# Reviewing edits to a minibinder for a bdelloid 14-3-3 protein

Target, a 14-3-3 domain-containing protein from Bdelloidea (possibly one domain of it): MTNKDEQVELAKLAEHAERYADMVAAMKSVVESNSELTNEERNLLSIAYKNVIGAHRSPWRTMSTIEQKAEGSERKRQMAKEYREKIENELKDTCQELLLWTSDESNIDNVNQHEEQQ

Starting design, a 70-residue minibinder: QDDLSEEEEIREDIKFFRYVLYMLEEQLIELIKKNAGNPKKVIKAIKIIAVILQALIDEAKELIREARRQ

Backbone model:
Amino acid sequence: MTNKDEQVELAKLAEHAERYADMVAAMKSVVESNSELTNEERNLLSIAYKNVIGAHRSPWRTMSTIEQKAEGSERKRQMAKEYREKIENELKDTCQELLLWTSDESNIDNVNQHEEQQ
Amino acid sequence: QDDLSEEEEIREDIKFFRYVLYMLEEQLIELIKKNAGNPKKVIKAIKIIAVILQALIDEAKELIREARRQ
Repeated sequence: MTNKDEQVELAKLAEHAERYADMVAAMKSVVESNSELTNEERNLLSIAYKNVIGAHRSPWRTMSTIEQKAEGSERKRQMAKEYREKIENELKDTCQELLLWTSDESNIDNVNQHEEQQ
Repeated sequence: QDDLSEEEEIREDIKFFRYVLYMLEEQLIELIKKNAGNPKKVIKAIKIIAVILQALIDEAKELIREARRQ
């Protein structure tokens, strides 16, 4: 069983356990190791991110509603706005972590292949 | 009065999905600009983001369909 196959299996276990942050972490490893995703891997990736992102929906909605309806209290409105922005920053961080692997700035490797000639 | 009606919840959820889709688009545009000289990285990133975008769009469409049945 390859390391990729282990990570796919881990993602399925995490889904069963409803631990979607762990599911995302496993599928990040799969994405790093592949040039092409299979249909199963694409499905697992979409489930993982749909759930991680979707977990922010209710808190975001609640803060947005308090912010819009902060009657008589500018301080309450400002606090709700800051908390909504905190949730939005967490969403940005989730998406940026995925994108950073594809940019190679995290040093996936450069080691590459052929070495220089001497 | 503090409770959201079902219609208000659907409207706020649509705003949430609009924000997420906008943020992903903005991040993808930045990735493309940063990696303009490396089309293989850009293509890989687009494929990954498209998977996530499709899942979010499908969920938003279902929410809109449910609102229209009401």

The site is mostly helical. In the starting design, binder helix 1 runs past target Arg57, Trp60 and Arg61 toward Glu88 and Leu91. Binder helix 2 lies against target Ser46, Tyr49, Leu98 and Thr102. All structures and binding effects here are computed estimates that only experiments could confirm.

## D13T, F16L and I52V

This mutant ranks far lower than the start, and the model cannot place it reliably. In the start, binder Asp13 forms salt bridges with target Arg57 and Arg61, Phe16 nestles among target Ile53, His56, Arg57, Trp60 and Leu91, and Ile52 meets target Tyr49 and Leu98. Losing the charge or the ring could be costly, but the edits cannot be separated here.

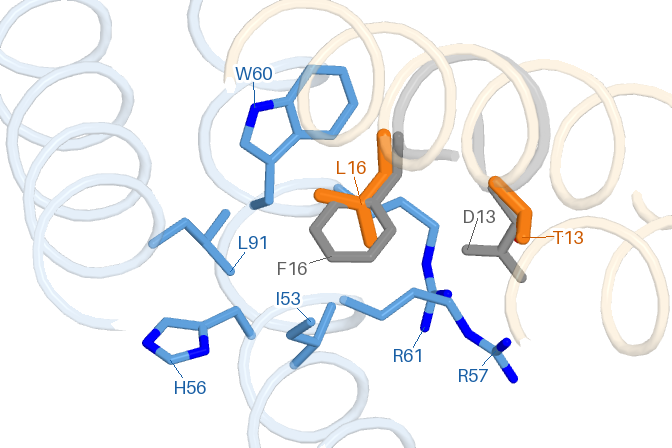
F16L and D13T, overlaid on the earlier pose near target Arg57, Trp60 and Arg61, with old side chains gray, new ones orange and target residues blue. The close-ups each come from a single predicted structure, whose polar contacts are dashed; the description keeps to bonds found in a majority of the models.

## I52V

With I52V alone, predicted affinity is essentially unchanged, and the start remains the running best. The shorter valine still reaches target Tyr49 and Leu98. This points to D13T, F16L or both as the likely cause of the previous drop.

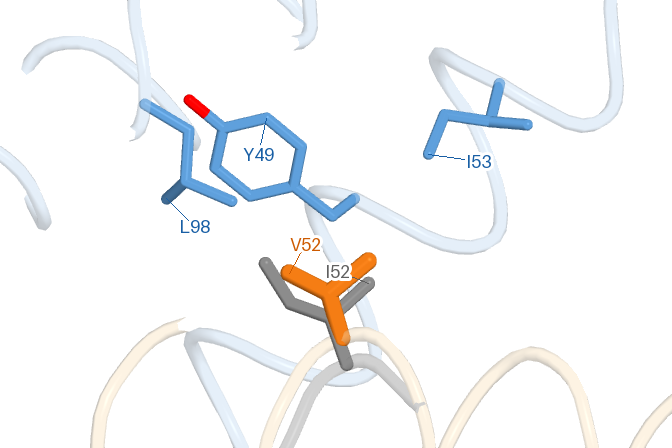
I52V beside target Tyr49, Ile53 and Leu98.

## D3H, N38R and I43R

Together these edits rank higher, and all are carried into the new running best. None of these positions, two in loops and one in helix 2, holds a steady target contact before or after, so direct contacts do not explain the gain. Elsewhere, binder Tyr19 gains a hydrogen bond to the backbone of target Glu88, and binder Ile48 reaches target Leu99, while binder Lys41 lets go of target Ser103.

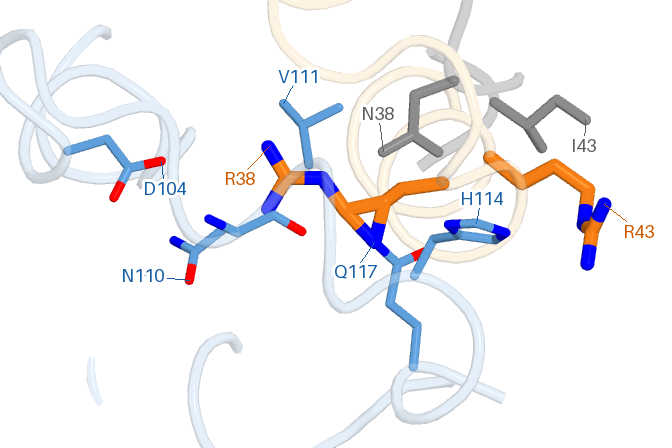
N38R and I43R, shown with target Asp104, Asn110 and His114.

## K44N

Predicted affinity decreases sharply with K44N, which is not kept. Binder Lys44, in helix 2, donates a hydrogen bond to the backbone of target Val31. Asparagine bonds to target Arg42 instead, the binder shifts, and the salt bridge from binder Lys47 to target Glu36 disappears. The shorter side chain may lack the reach to preserve the original arrangement.

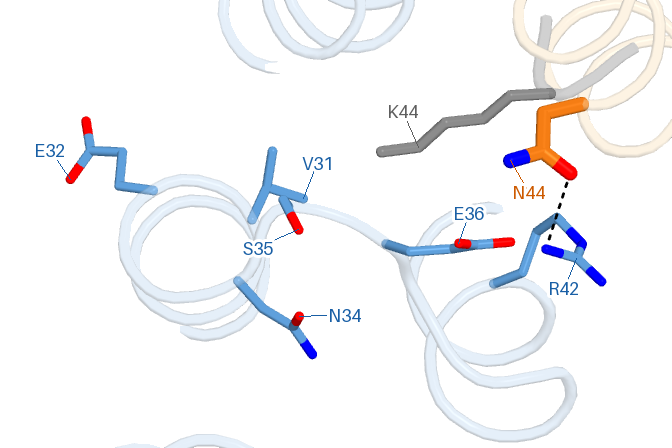
K44N near target Val31, Glu36 and Arg42.

## K40R, K44R and I48H

By the model, this mutant is much less likely to bind than the running best. Binder Arg40 gains contacts, including a salt bridge to target Glu116, but the pose moves and binder Arg44 trades target Val31 for Ile108. Binder Ile48 lies against target Val31, Leu98 and Leu99, whereas histidine meets Thr102 instead. A polar ring plausibly suits that hydrophobic patch poorly, though its effect is not isolated.

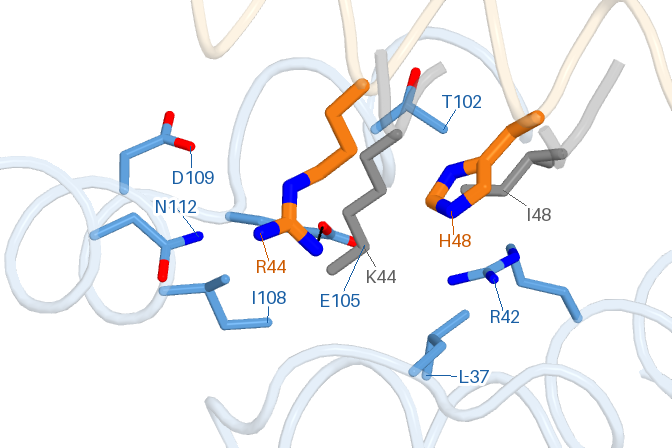
K44R and I48H with target Arg42, Thr102 and Ile108.

## A55I

A55I ranks far lower and is set aside. Both side chains contact target Ser46, Tyr49 and Lys50, so the added bulk finds no new partner. Farther along helix 2, binder Asp58 loses target Lys50 and binder Glu59 loses target Ile53. The branched side chain may wedge the helix away from a surface that alanine fits closely.

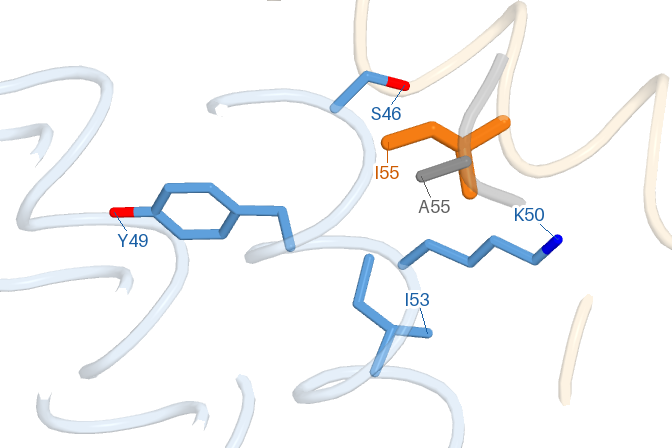
A55I against target Ser46, Tyr49 and Lys50.

## Y19R

Here predicted affinity decreases steeply, leaving the running best unchanged. Binder Tyr19, in helix 1, rests on target Glu88 and hydrogen-bonds to its backbone. Arginine forms a salt bridge with Glu88 but brings positive charge close to target Lys92, whose backbone bond to binder Gln27 is lost. The new ion pair apparently cannot offset that repulsion and the loss of the phenol ring.

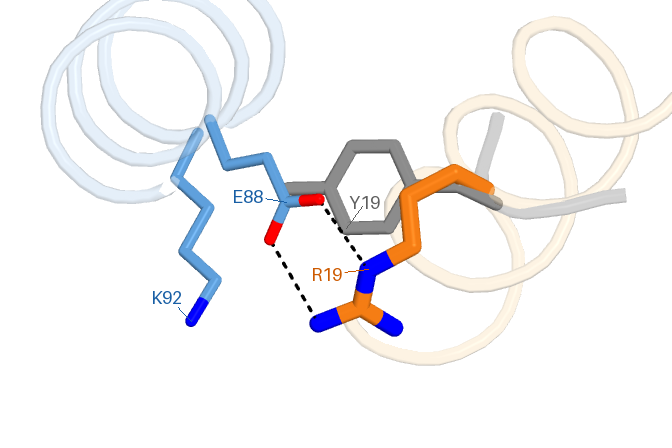
Y19R with target Glu88 and Lys92.

## K41L

The K41L mutant is more likely to bind, by the model, and becomes the running best. Binder Lys41 has no stable partner in the preceding design, while leucine settles against target Trp101 and Thr102. Binder Ala45, one turn along helix 2, also gains Trp101. Covering the tryptophan with a nonpolar side chain is a plausible source of the improvement.

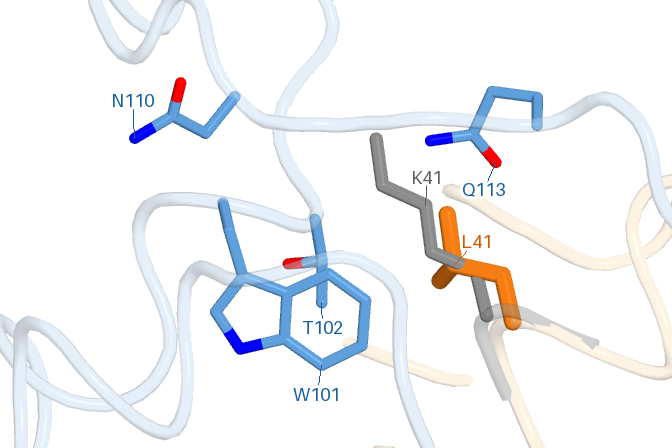
K41L beside target Trp101 and Thr102.

## E9V, E12L and K44R

This combination ranks about level with the running best and is not adopted. Binder Val9 keeps the contact that Glu9 makes with target Arg61. Binder Leu12 gives up hydrogen bonds to target Ser64 and Gln68 but gains Trp60. Binder Arg44 leaves target Trp101, yet retains the Val31 backbone bond and swaps the one to Ser33 for bonds to Asn34 and Ser35. Gains and losses may be cancelling.

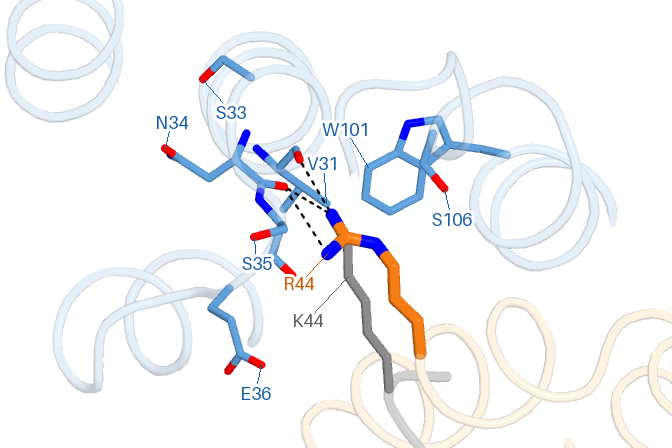
K44R near target Val31, Ser33, Asn34, Ser35 and Trp101.

## K15G, Y19F and I52V

A large decrease in predicted affinity follows, so these edits are dropped. Binder Gly15 hardly reaches target Trp60, on which the lysine rests, and glycine can weaken a helix. Binder Phe19 contacts target Glu88 and Leu91 but has no hydroxyl for the backbone bond. Binder Val52 loses target Cys95, and helix 2 contacts with target Trp101 fall away. Since I52V was neutral in the starting design, the other edits are likelier causes.

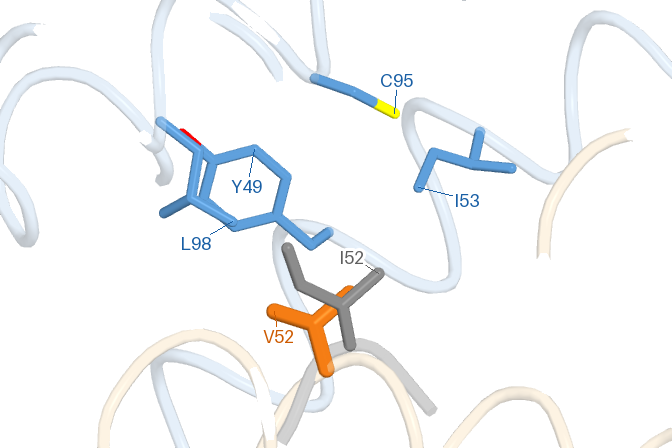
I52V with target Tyr49, Cys95 and Leu98.

## Y19G

Y19G leaves the binder far less likely to bind, by the model, and is rejected. Glycine keeps no steady contact with target Glu88, and distant binder Leu41 and Ala45 lose target Trp101. As with arginine, the missing phenol ring may matter, here compounded by a more flexible helix.

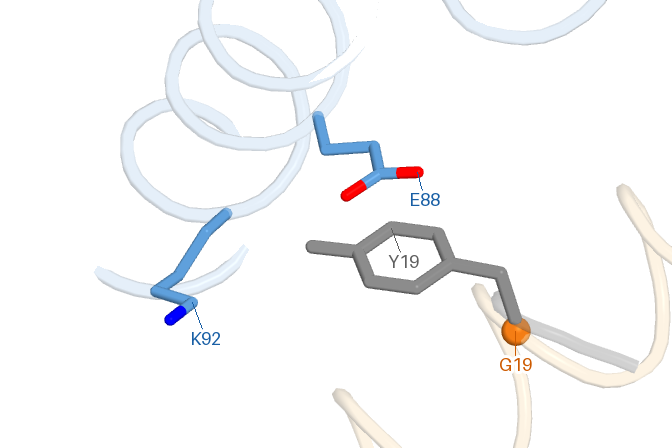
Y19G near target Glu88 and Lys92.

## R38F

With R38F the design ranks far lower, so arginine stays. Although it lacked steady contacts when introduced, binder Arg38 in the running best bonds to the backbone of target Thr102, forms a salt bridge with Asp104 and touches Gln113. Phenylalanine keeps none of this, and binder Leu41 loses target Trp101 and Thr102. The loop arginine may therefore hold the start of helix 2 in place.

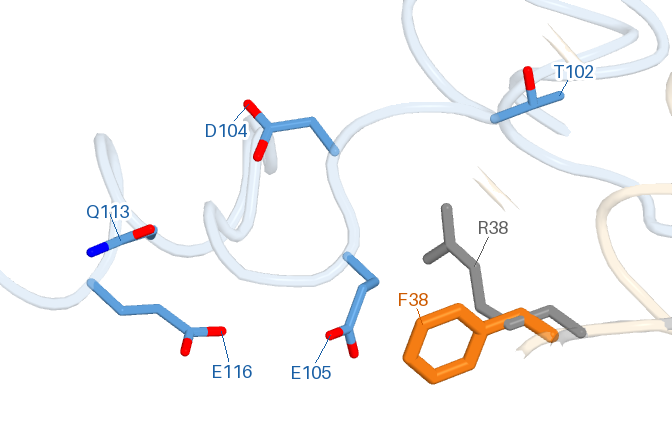
R38F with target Thr102, Asp104 and Gln113.

## F17L, L41P and A45Q

For this mutant, predicted affinity decreases greatly, and no edit is retained. Binder Leu17 lacks the phenylalanine's contact with target Arg57. Binder Pro41 only grazes target Asn107, and binder Gln45 meets target Thr102, so both positions abandon Trp101. Uncovering the tryptophan is one reasonable explanation, though the other changes may contribute.

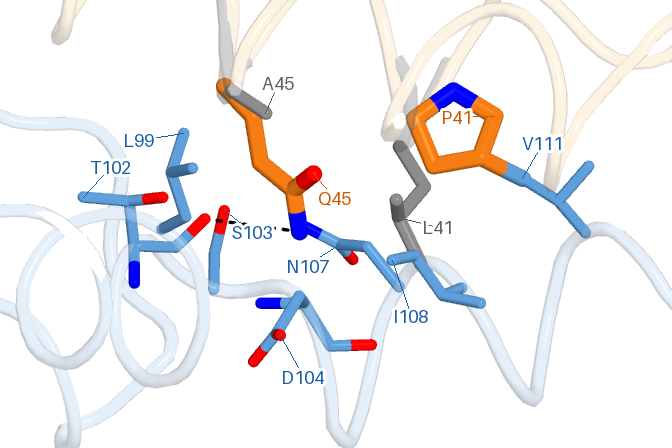
A45Q and L41P near target Leu99, Thr102 and Asn107.

## E12L

On its own, E12L ranks lower and is not kept. Binder Leu12 contacts target Trp60, Arg61 and Ser64 but cannot make the glutamate's hydrogen bonds to Ser64 and Gln68. The binder shifts, and its Glu8 loses a salt bridge to target Lys69. The polar bonds seem worth more than the added packing, and E9V or K44R may have masked this cost earlier.

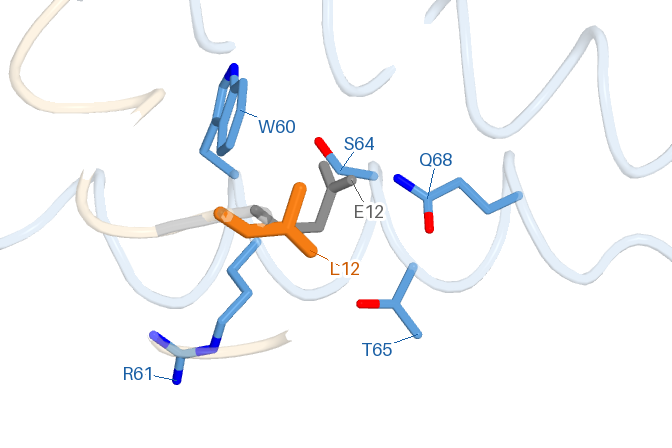
E12L among target Trp60, Arg61, Ser64 and Gln68.

## L41I, Q54E and D58Y

The model rates this mutant less likely to bind, and the running best stands. Binder Ile41 loses target Trp101 and Thr102, suggesting that leucine's shape matters as well as its hydrophobicity. Binder Glu54 loses the glutamine's marginal contact with target Ser46. Binder Tyr58 still meets target Lys50, but without aspartate's complementary charge. No single edit can be assigned the loss.

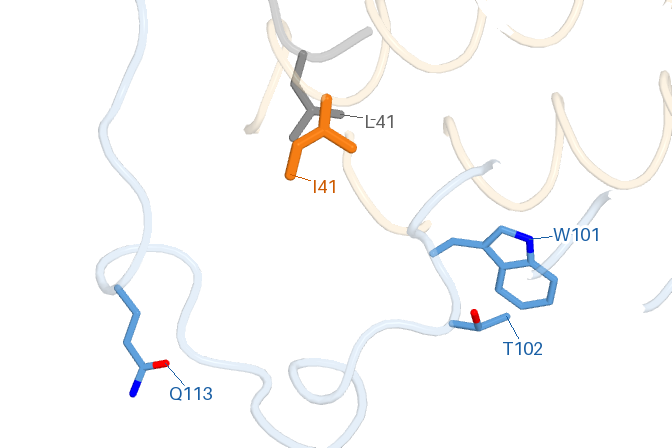
L41I beside target Trp101, Thr102 and Gln113.

## Y19H, P39A and E59Q

These edits rank far lower, yield no dependable pose and are discarded. In the running best, binder Tyr19 bonds to target Glu88, binder Glu59 forms a salt bridge with target Arg57, and binder Pro39 has no steady target contact. Replacing the phenol and neutralizing the glutamate could both hurt, but the new contacts are unknown.

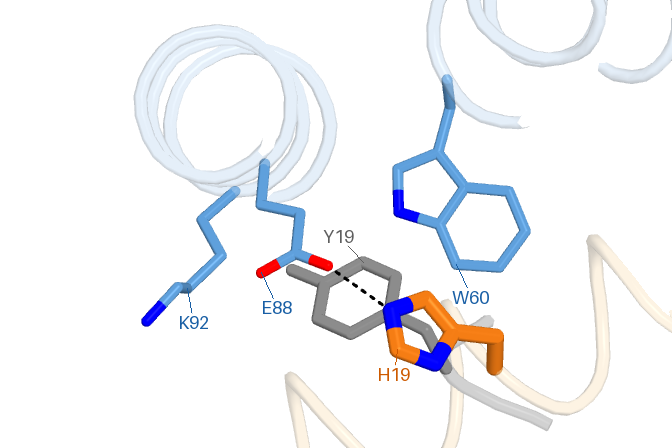
Y19H with target Trp60, Glu88 and Lys92.

## The resulting design

The best design overall carries D3H, N38R, K41L and I43R. It ranks far higher than the start, with a confidently predicted interface.

Final sequence: QDHLSEEEEIREDIKFFRYVLYMLEEQLIELIKKNAGRPKLVRKAIKIIAVILQALIDEAKELIREARRQ

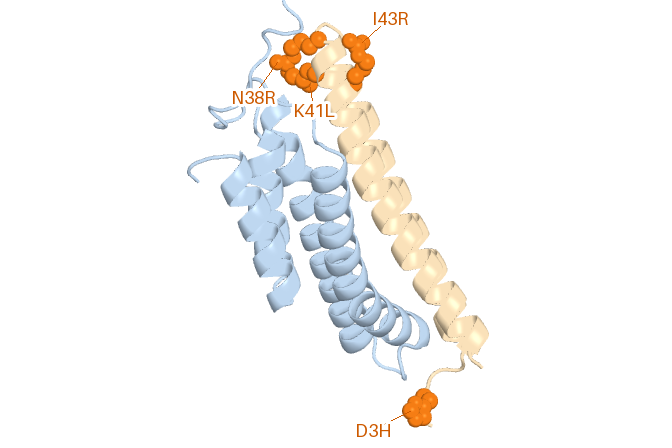
The final complex, with the target pale blue, the binder pale orange and side chains that differ from the start as orange spheres.

## What this target wants

Along helix 1, the predictions favor an acidic binder residue at 13 facing target Arg57 and Arg61, and an aromatic one at 16 beside target Trp60, although these were only changed together. They also favor binder Glu12 for target Ser64 and Gln68, and binder Tyr19 for target Glu88. Every mutant replacing that tyrosine ranks far lower, but its backbone bond is unlikely to be the whole reason, since the level-ranking E9V, E12L and K44R mutant also loses it.

Around helix 2, the predictions favor binder Arg38 beside target Asp104, leucine at 41 against target Trp101, and a long basic side chain at 44 reaching the backbone of target Val31. Binder position 55 should stay small, while 52 accepts isoleucine or valine in the starting design. Evidence for hydrophobic binder Ile48 and acidic Glu59 is weaker, coming only from combined edits.

The predictions argue against bulk at binder position 55, glycine at 19, positive charge there near target Lys92, and nonpolar replacements for the polar anchors at 12 and 38.